A glutamate near the end of a helix is the landmark of this site on an ArsR family transcriptional regulator from Armatimonas. On one side of it runs a short loop containing a glycine, and on the other lies a second helix with both nonpolar and charged side chains. The binder is a nanobody of 124 residues.

Target sequence: MTNYTLDMPTLERIAPTIRVLSHPLRLRILDFLEKSGSPQRVTEIVDASEGAQQAIVSQQLKIMRDSGILSAERRGNCVYYSISNRASLYFLDCIRTHESN

Starting nanobody sequence: EVQLVESGGGLVQPGGSLRLSCAASGFELQYIASIGWVRRAPGKGEELVARIAPVDGSTSYADSVKGRFTISADISKNTAYLQMNSLRVEDTAVYYCARSSLIRATLVSEWKYWGQGTLVTVSS

Folding the sequences together gives this model.
């Protein structure tokens, strides 16, 4: 039997990430970024977001960056976003596994 | 365009070693869920040999190769490797590099973008 009790410091660390990810557009952004396998610009993310306006997508990207889920990197004159949070990738894995069954 | 190109196969005697390489293009290893190796032996189905998740370096191996094979990823070269030691005749197969959108991919059907493969022959 390998059921372990998670300690409170762990729960306190993880809960904010789960709260941020509890949002359809943010999940769509995660799904797109992992499938792309490379950092993406805002315009590419908007194109993948099924008609969401750029201002709304940019707002979500800022929220996700500020929470540590995404990293932003300047490459030339553009800012590129990528997934930088290990828990977010495992969360995405759980969703994909559930939906593929 | 996403491509995976395998190299390093060849003829080797039982007990020998080979290192396979998988050069990735069209994506960066550090941003995907997992990369791995699948093999197809003559007259047999496909077997997932090894998998690595670049985000944390976690790995898994088929029971048939545990302790003998080691998968690794070099982010700076965008290349995955399979170090194969203590090779046996049963390891003779075409080895394919592939990518999955699942960190914990365990079924061959979960692996995509297969390369053309590299032949490993283990024979006296």

All structures and binding effects here are model predictions, and experiments might show something different. Residues are numbered sequentially along each chain, without an antibody scheme.

At the start, the nanobody's CDR1 meets that glutamate, Glu34, and the target loop from Gly37 to Pro39. CDR2 lies against the second helix at Arg86, Leu89 and Tyr90, while CDR3 spans both helices. Each trial makes one or two swaps in the parent sequence, meaning the best nanobody so far.

## Trial 1: position 103

Leucine in place of Ile103, in CDR3, gives a poorer predicted binder. Either residue rests against the target's Leu89, Tyr90 and Asp93 and makes a backbone hydrogen bond to Asp93. However, the binder's Asp56 loses its packing against Tyr90, and Ser58 its hydrogen bond to the same residue. Moving the side chain's branch point may disturb how CDR2 fits around that ring.

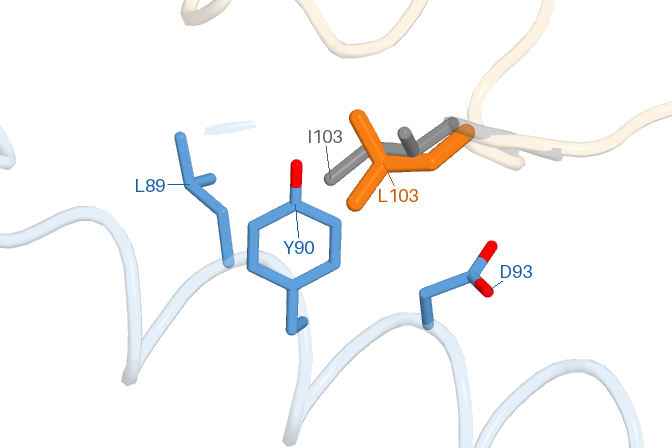
Leucine (orange) in place of Ile103 (gray), with target residues Leu89, Tyr90 and Asp93 in blue. The close-ups each come from a single predicted structure, whose polar contacts are dashed; a bond that most other predictions lack is treated as absent in the text.

## Trial 2: positions 28 and 99

With glutamine in place of Glu28 in CDR1 and glutamate in place of Arg99 in CDR3, the nanobody is a far poorer predicted binder. In the parent sequence, Glu28 bonds backbone to backbone with target Gly37, and Arg99 hydrogen-bonds to the backbone of target Lys35. The variant cannot be placed reliably. A negative charge near target Glu34 is a plausible cause, though neither swap is isolated.

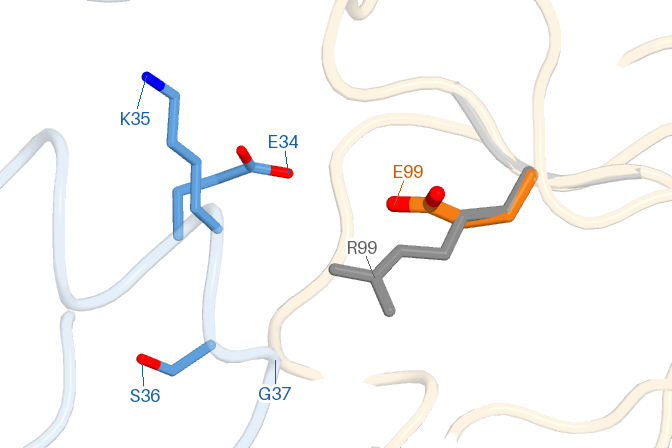
Glutamate in place of Arg99, laid onto the parent's pose beside target residues Glu34 to Gly37.

## Trial 3: positions 99 and 101

Isoleucine in place of Arg99 and threonine in place of Ser101 make a far poorer predicted binder. No dependable complex emerges. Isoleucine cannot supply arginine's hydrogen bond to target Lys35, and threonine's extra methyl may hinder the bonds Ser101 makes with target Glu34 and Arg96.

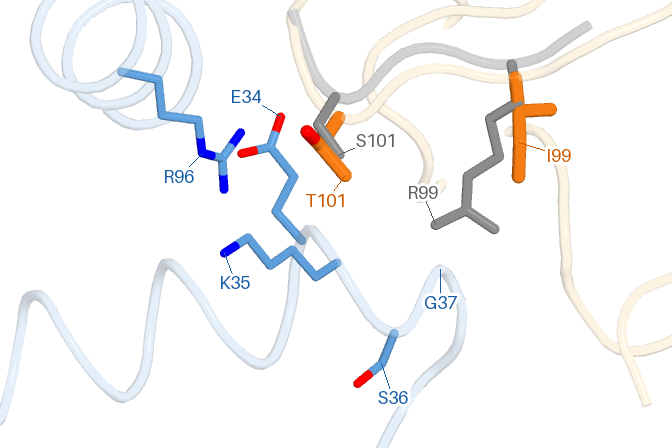
Isoleucine in place of Arg99 and threonine in place of Ser101, near target Glu34, Lys35 and Arg96.

## Trial 4: positions 32 and 101

Valine in place of Ile32, together with tyrosine in place of Ser101, yields a poorer predicted binder. Residue 32 only grazes target Glu34 and Gly37 either way. Tyrosine trades serine's hydrogen bond to Glu34 for packing against target Lys35. The binder's Arg99 gains a bond to the Glu34 backbone and its Arg104 meets target Tyr90, but its Ser58 loses the bond to Tyr90. These mixed changes do not show which swap is costly.

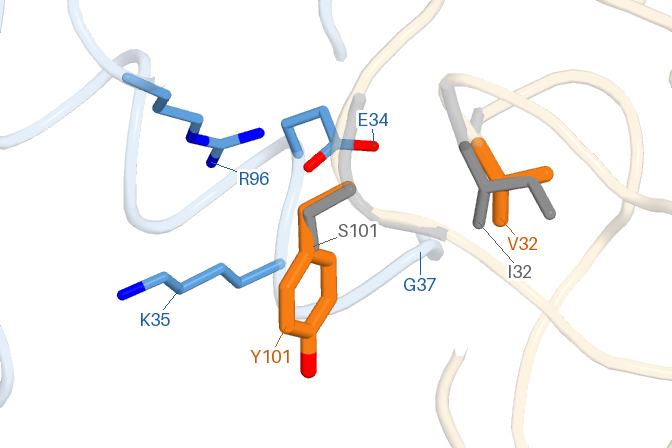
Valine in place of Ile32 and tyrosine in place of Ser101, with target Glu34, Lys35, Gly37 and Arg96.

## Trial 5: positions 27 and 28

Histidine in place of Phe27 and glutamine in place of Glu28 leave a much poorer predicted binder. Its position on the target is uncertain. Phe27 normally lies against target Gly37, where the lack of a side chain lets a ring approach the backbone, and the smaller, more polar histidine may cover that spot less well.

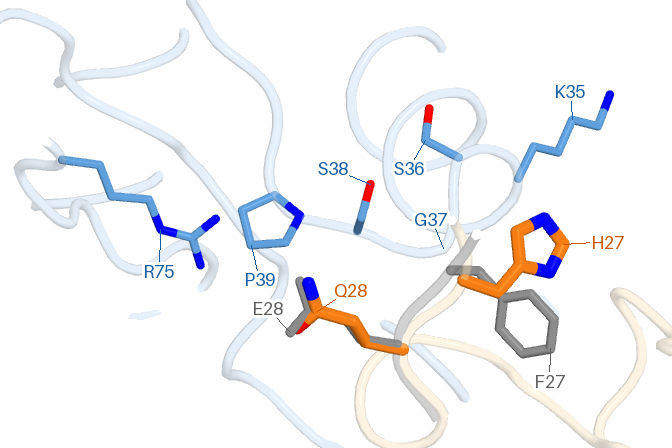
Histidine in place of Phe27 and glutamine in place of Glu28, by the target loop around Gly37.

## Trial 6: position 101

Phenylalanine in place of Ser101 gives a better predicted binder and is carried forward. The ring settles against target Lys35, whose long hydrocarbon stem suits a nonpolar partner, and the backbone bond to target Arg96 survives. Serine's bond to target Glu34 is gone, but the binder's Arg99 now forms a salt bridge with that glutamate and bonds to its backbone. Tyrosine packs similarly in trial 4, so its hydroxyl or the accompanying valine may account for the difference.

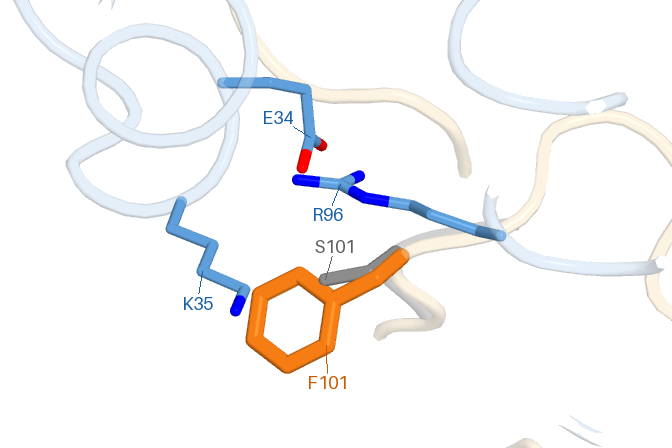
Phenylalanine in place of Ser101, with target Glu34, Lys35 and Arg96.

## Trial 7: positions 28 and 99

Pairing leucine in place of Glu28 with glutamate in place of Arg99 produces a far poorer predicted binder. As in trial 2, there is no trustworthy bound arrangement. The charge reversal common to both would now turn a salt bridge with target Glu34 into repulsion, although the leucine may also contribute.

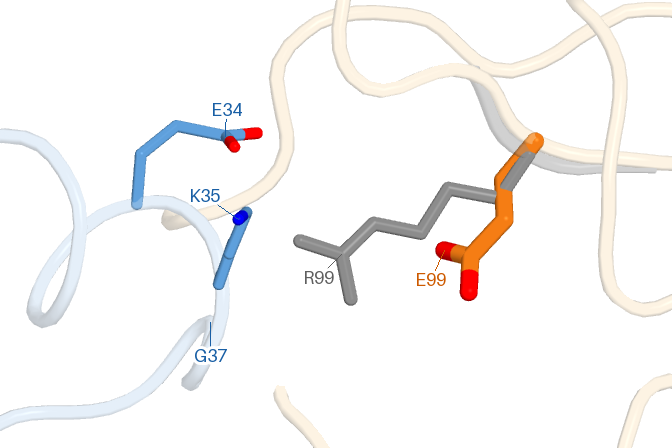
Glutamate in place of Arg99, overlaid on the parent's pose near target Glu34, Lys35 and Gly37.

## Trial 8: positions 32 and 103

The variant with proline in place of Ile32 and arginine in place of Ile103 is a far poorer predicted binder. It has no convincing placement, so explanations are tentative. Proline may bend CDR1 next to Ala33, which bonds to target Glu34, while arginine brings a long, charged side chain to the largely nonpolar surface of target Leu89 and Tyr90.

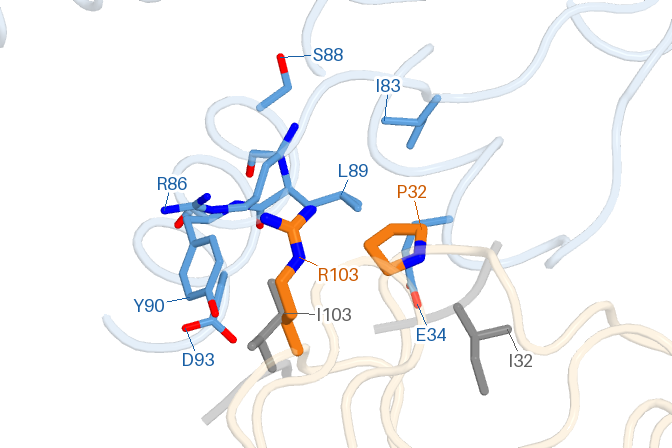
Proline in place of Ile32 and arginine in place of Ile103, laid onto the parent's pose with target Glu34, Leu89, Tyr90 and Asp93.

## Trial 9: position 100

Arginine in place of Ser100, in CDR3, makes a much poorer predicted binder. Both side chains merely brush target Glu34, and the only contact lost is the packing of the binder's Asp56 against target Tyr90. The contacts do not explain so large a drop.

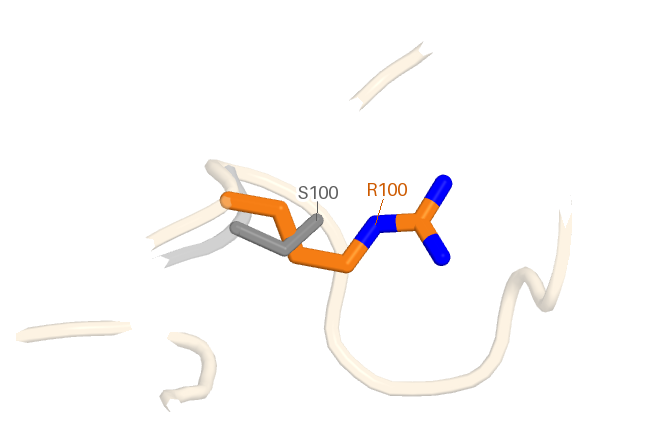
Arginine in place of Ser100, with no target residue close enough to be drawn.

## Trial 10: positions 27 and 101

With tyrosine in place of Phe27 and serine in place of Phe101, the result is a far poorer predicted binder. Serine recovers its bond to target Glu34 but gives up the packing against Lys35. Tyr27 only skims target Ser36 and Gly37, and the binder's Asp56 loses a salt bridge with target Arg86. The loss exceeds the gain in trial 6, suggesting that the added hydroxyl at 27 has a cost of its own.

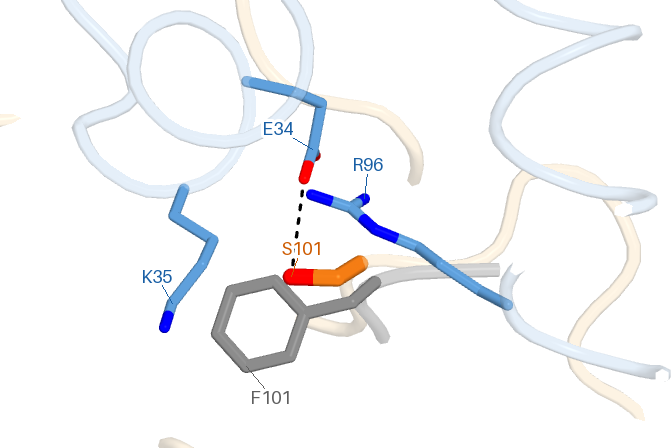
Serine in place of Phe101, with target Glu34, Lys35 and Arg96.

## Trial 11: positions 27 and 101

Glutamine in place of Phe27 and threonine in place of Phe101 add up to a far poorer predicted binder. The complex is too uncertain to read. Smaller polar groups replace the rings that cover target Gly37 and Lys35, which probably removes useful packing from both CDR1 and CDR3.

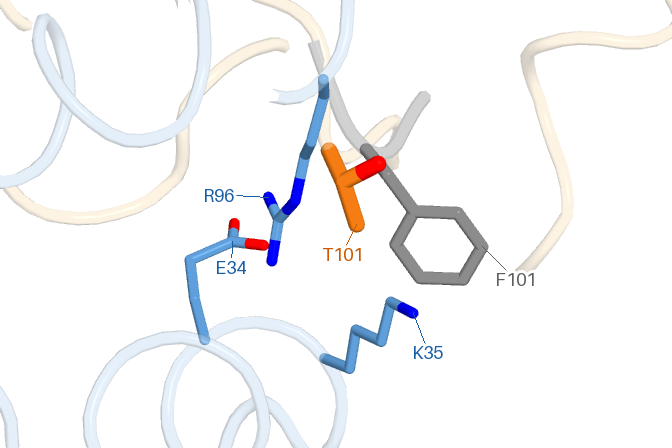
Threonine in place of Phe101, beside target Glu34, Lys35 and Arg96.

## Trial 12: positions 28 and 33

Aspartate in place of Glu28 and leucine in place of Ala33 make a better predicted binder, and both enter the parent sequence. Asp28 keeps the backbone bond with target Gly37, which needs no particular side chain length. Leu33 retains alanine's contacts with target Glu34 and also reaches Leu89 and Asp93 on the second helix.

Elsewhere in the binder, Val55 gains a backbone bond to target Arg86, Asp56 loses its salt bridge there, and Ile103 no longer rests against target Leu89. Leucine filling space between the helices is the likelier source of the gain, but neither swap is tested alone.

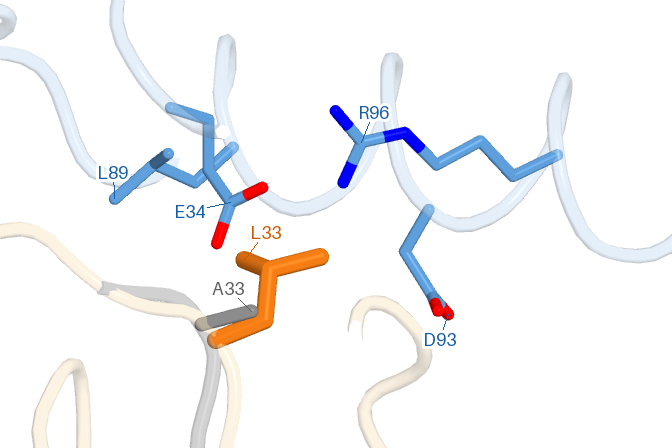
Leucine in place of Ala33, with target Glu34, Leu89, Asp93 and Arg96.

## Trial 13: positions 99 and 102

Putting aspartate in place of Arg99 and histidine in place of Leu102 gives a far poorer predicted binder. No reliable binding mode is found. Aspartate is short and carries the same charge as target Glu34, so it is unlikely to do arginine's job. Histidine may also disturb the packing of residue 102 against target Arg96.

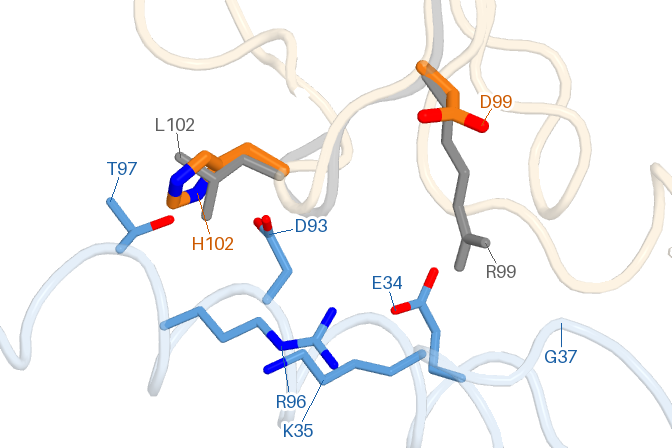
Aspartate in place of Arg99 and histidine in place of Leu102, overlaid on the parent's pose near target Glu34, Lys35 and Arg96.

## Trial 14: position 99

With lysine in place of Arg99, the nanobody is a far poorer predicted binder. Lysine preserves the salt bridge with target Glu34 but loses the hydrogen bonds to the backbone of Glu34 and Lys35. The binder's Tyr31 also stops packing against target Ser38. Positive charge alone thus seems insufficient: arginine's broad guanidinium group can engage the acid and the backbone at the helix end together, which lysine's single amino group does not manage here.

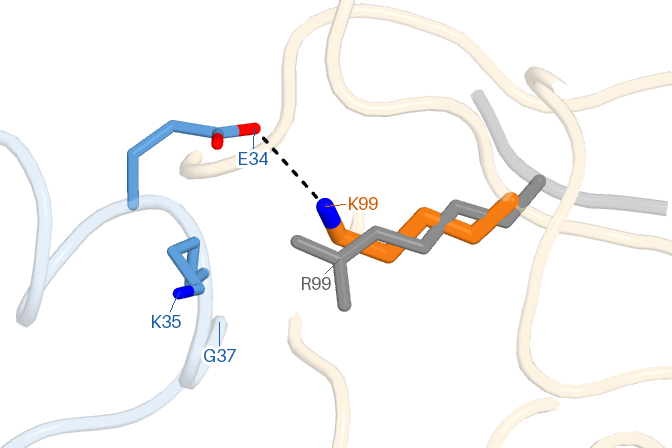
Lysine in place of Arg99, with target Glu34, Lys35 and Gly37.

## Trial 15: positions 55 and 107

Phenylalanine in place of Val55 in CDR2 and aspartate in place of Leu107 in CDR3 yield a better predicted binder, and both are kept. Phe55 holds valine's contacts with target Arg86 and Leu89 and extends to Tyr90, plausibly covering more of the helix's nonpolar face. Residue 107 makes no consistent contact before or after. The ring is the more visible explanation, but an indirect effect of the aspartate remains possible.

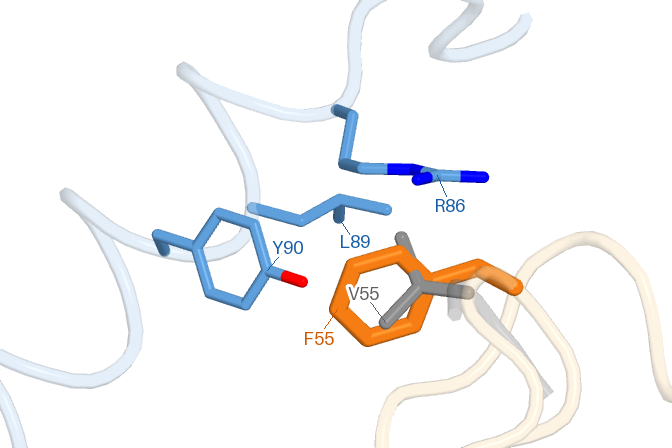
Phenylalanine in place of Val55, with target Arg86, Leu89 and Tyr90.

## Trial 16: position 103

Alanine in place of Ile103 leaves a poorer predicted binder. The backbone bond and packing with target Asp93 remain, but the contact with Tyr90 disappears. A lone methyl group appears too short to reach the ring.

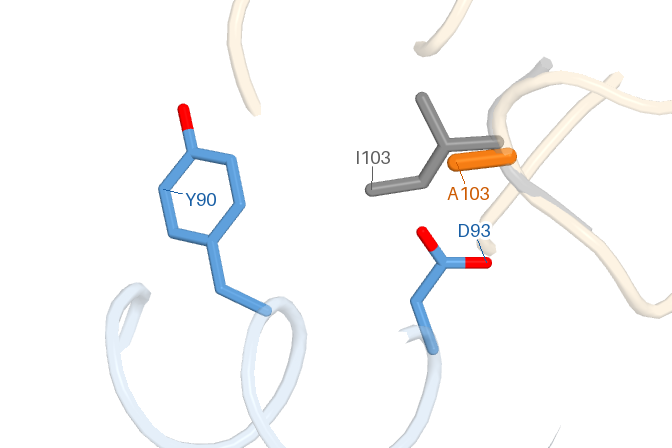
Alanine in place of Ile103, with target Tyr90 and Asp93.

## Trial 17: positions 28 and 103

Glycine in place of Asp28, combined with tryptophan in place of Ile103, produces a much poorer predicted binder. Both positions keep their backbone bonds, to target Gly37 and Asp93 respectively. Tryptophan, however, loses the packing against target Tyr90 and Asp93, and the binder's Phe55 loses its backbone bond to target Arg86. The indole may be too bulky for this space, and glycine may loosen CDR1.

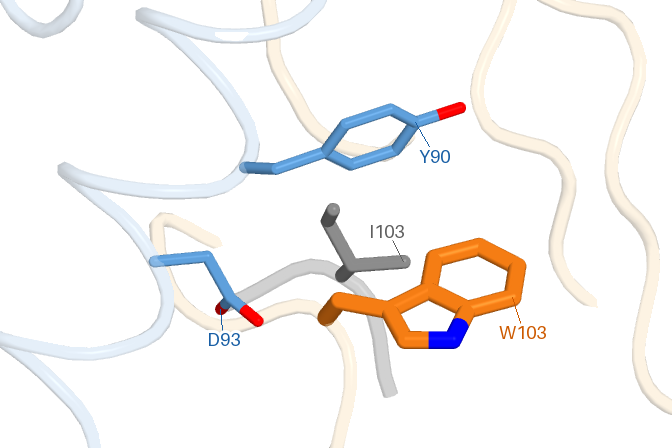
Tryptophan in place of Ile103, beside target Tyr90 and Asp93.

## Trial 18: positions 27 and 56

A nanobody with threonine in place of Phe27 and glutamate in place of Asp56 is a far poorer predicted binder. How it would sit is unresolved. Threonine removes the ring over target Gly37, while glutamate's extra length could upset the hydrogen bond and packing that Asp56 makes with target Tyr90. Either or both could be responsible.

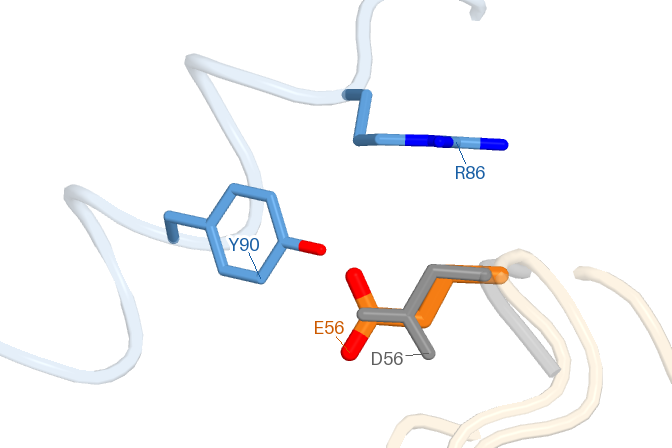
Glutamate in place of Asp56, laid onto the parent's pose with target Arg86 and Tyr90.

## Trial 19: positions 99 and 103

Histidine in place of Arg99 and lysine in place of Ile103 result in a far poorer predicted binder. There is no well-defined complex to inspect. Histidine probably lacks the reach and charge to hold target Glu34 and Lys35, and lysine may be a weak substitute for isoleucine against target Tyr90, even with Asp93 nearby.

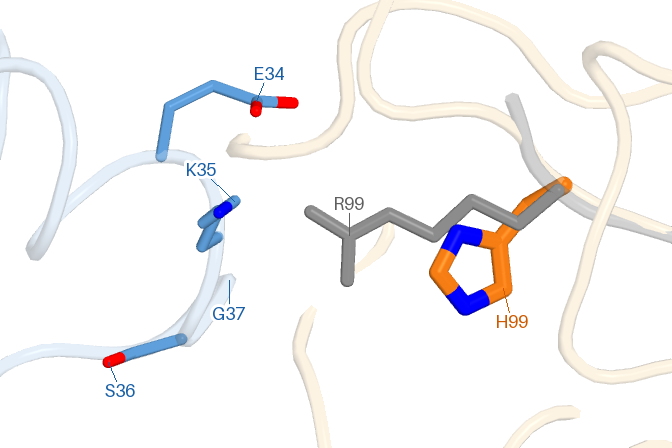
Histidine in place of Arg99, overlaid on the parent's pose beside target residues Glu34 to Gly37.

## The resulting design

The best design comes from trial 15 and is a far better predicted binder than the start, with a confidently modelled interface. It differs from the start by Asp28, Leu33, Phe55, Phe101 and Asp107.

Final nanobody sequence: EVQLVESGGGLVQPGGSLRLSCAASGFDLQYILSIGWVRRAPGKGEELVARIAPFDGSTSYADSVKGRFTISADISKNTAYLQMNSLRVEDTAVYYCARSFLIRATDVSEWKYWGQGTLVTVSS

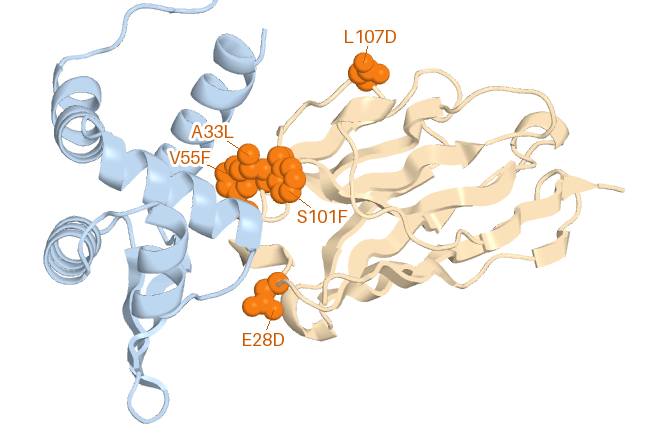
The whole final complex, with the target in pale blue, the binder in pale orange and the side chains that differ from the start as orange spheres.

## What this target wants

Around the target's Glu34 and Lys35, the predictions favor arginine at binder position 99, for its salt bridge and bonds to the backbone, and phenylalanine at 101. On the target's Gly37 loop, they favor a CDR1 that keeps Phe27 and a backbone bond from residue 28. The binder's Tyr31 also covers this loop but is never varied.

Along the second helix, the predictions favor well-sized nonpolar side chains: leucine at 33 reaching target Leu89 and Asp93, phenylalanine at 55 across target Arg86, Leu89 and Tyr90, and isoleucine at 103 against target Tyr90 and Asp93. The binder's Asp56 and Leu102 add contacts with target Tyr90 and Arg96 respectively. The preferences at 99, 101 and 103 rest on single swaps, while the others come from pairs and are less certain.

The same predictions argue against replacing Arg99, even with lysine, against arginine at 100 or more polar residues at 27, and against shrinking, enlarging, reshaping or charging the side chain at 103.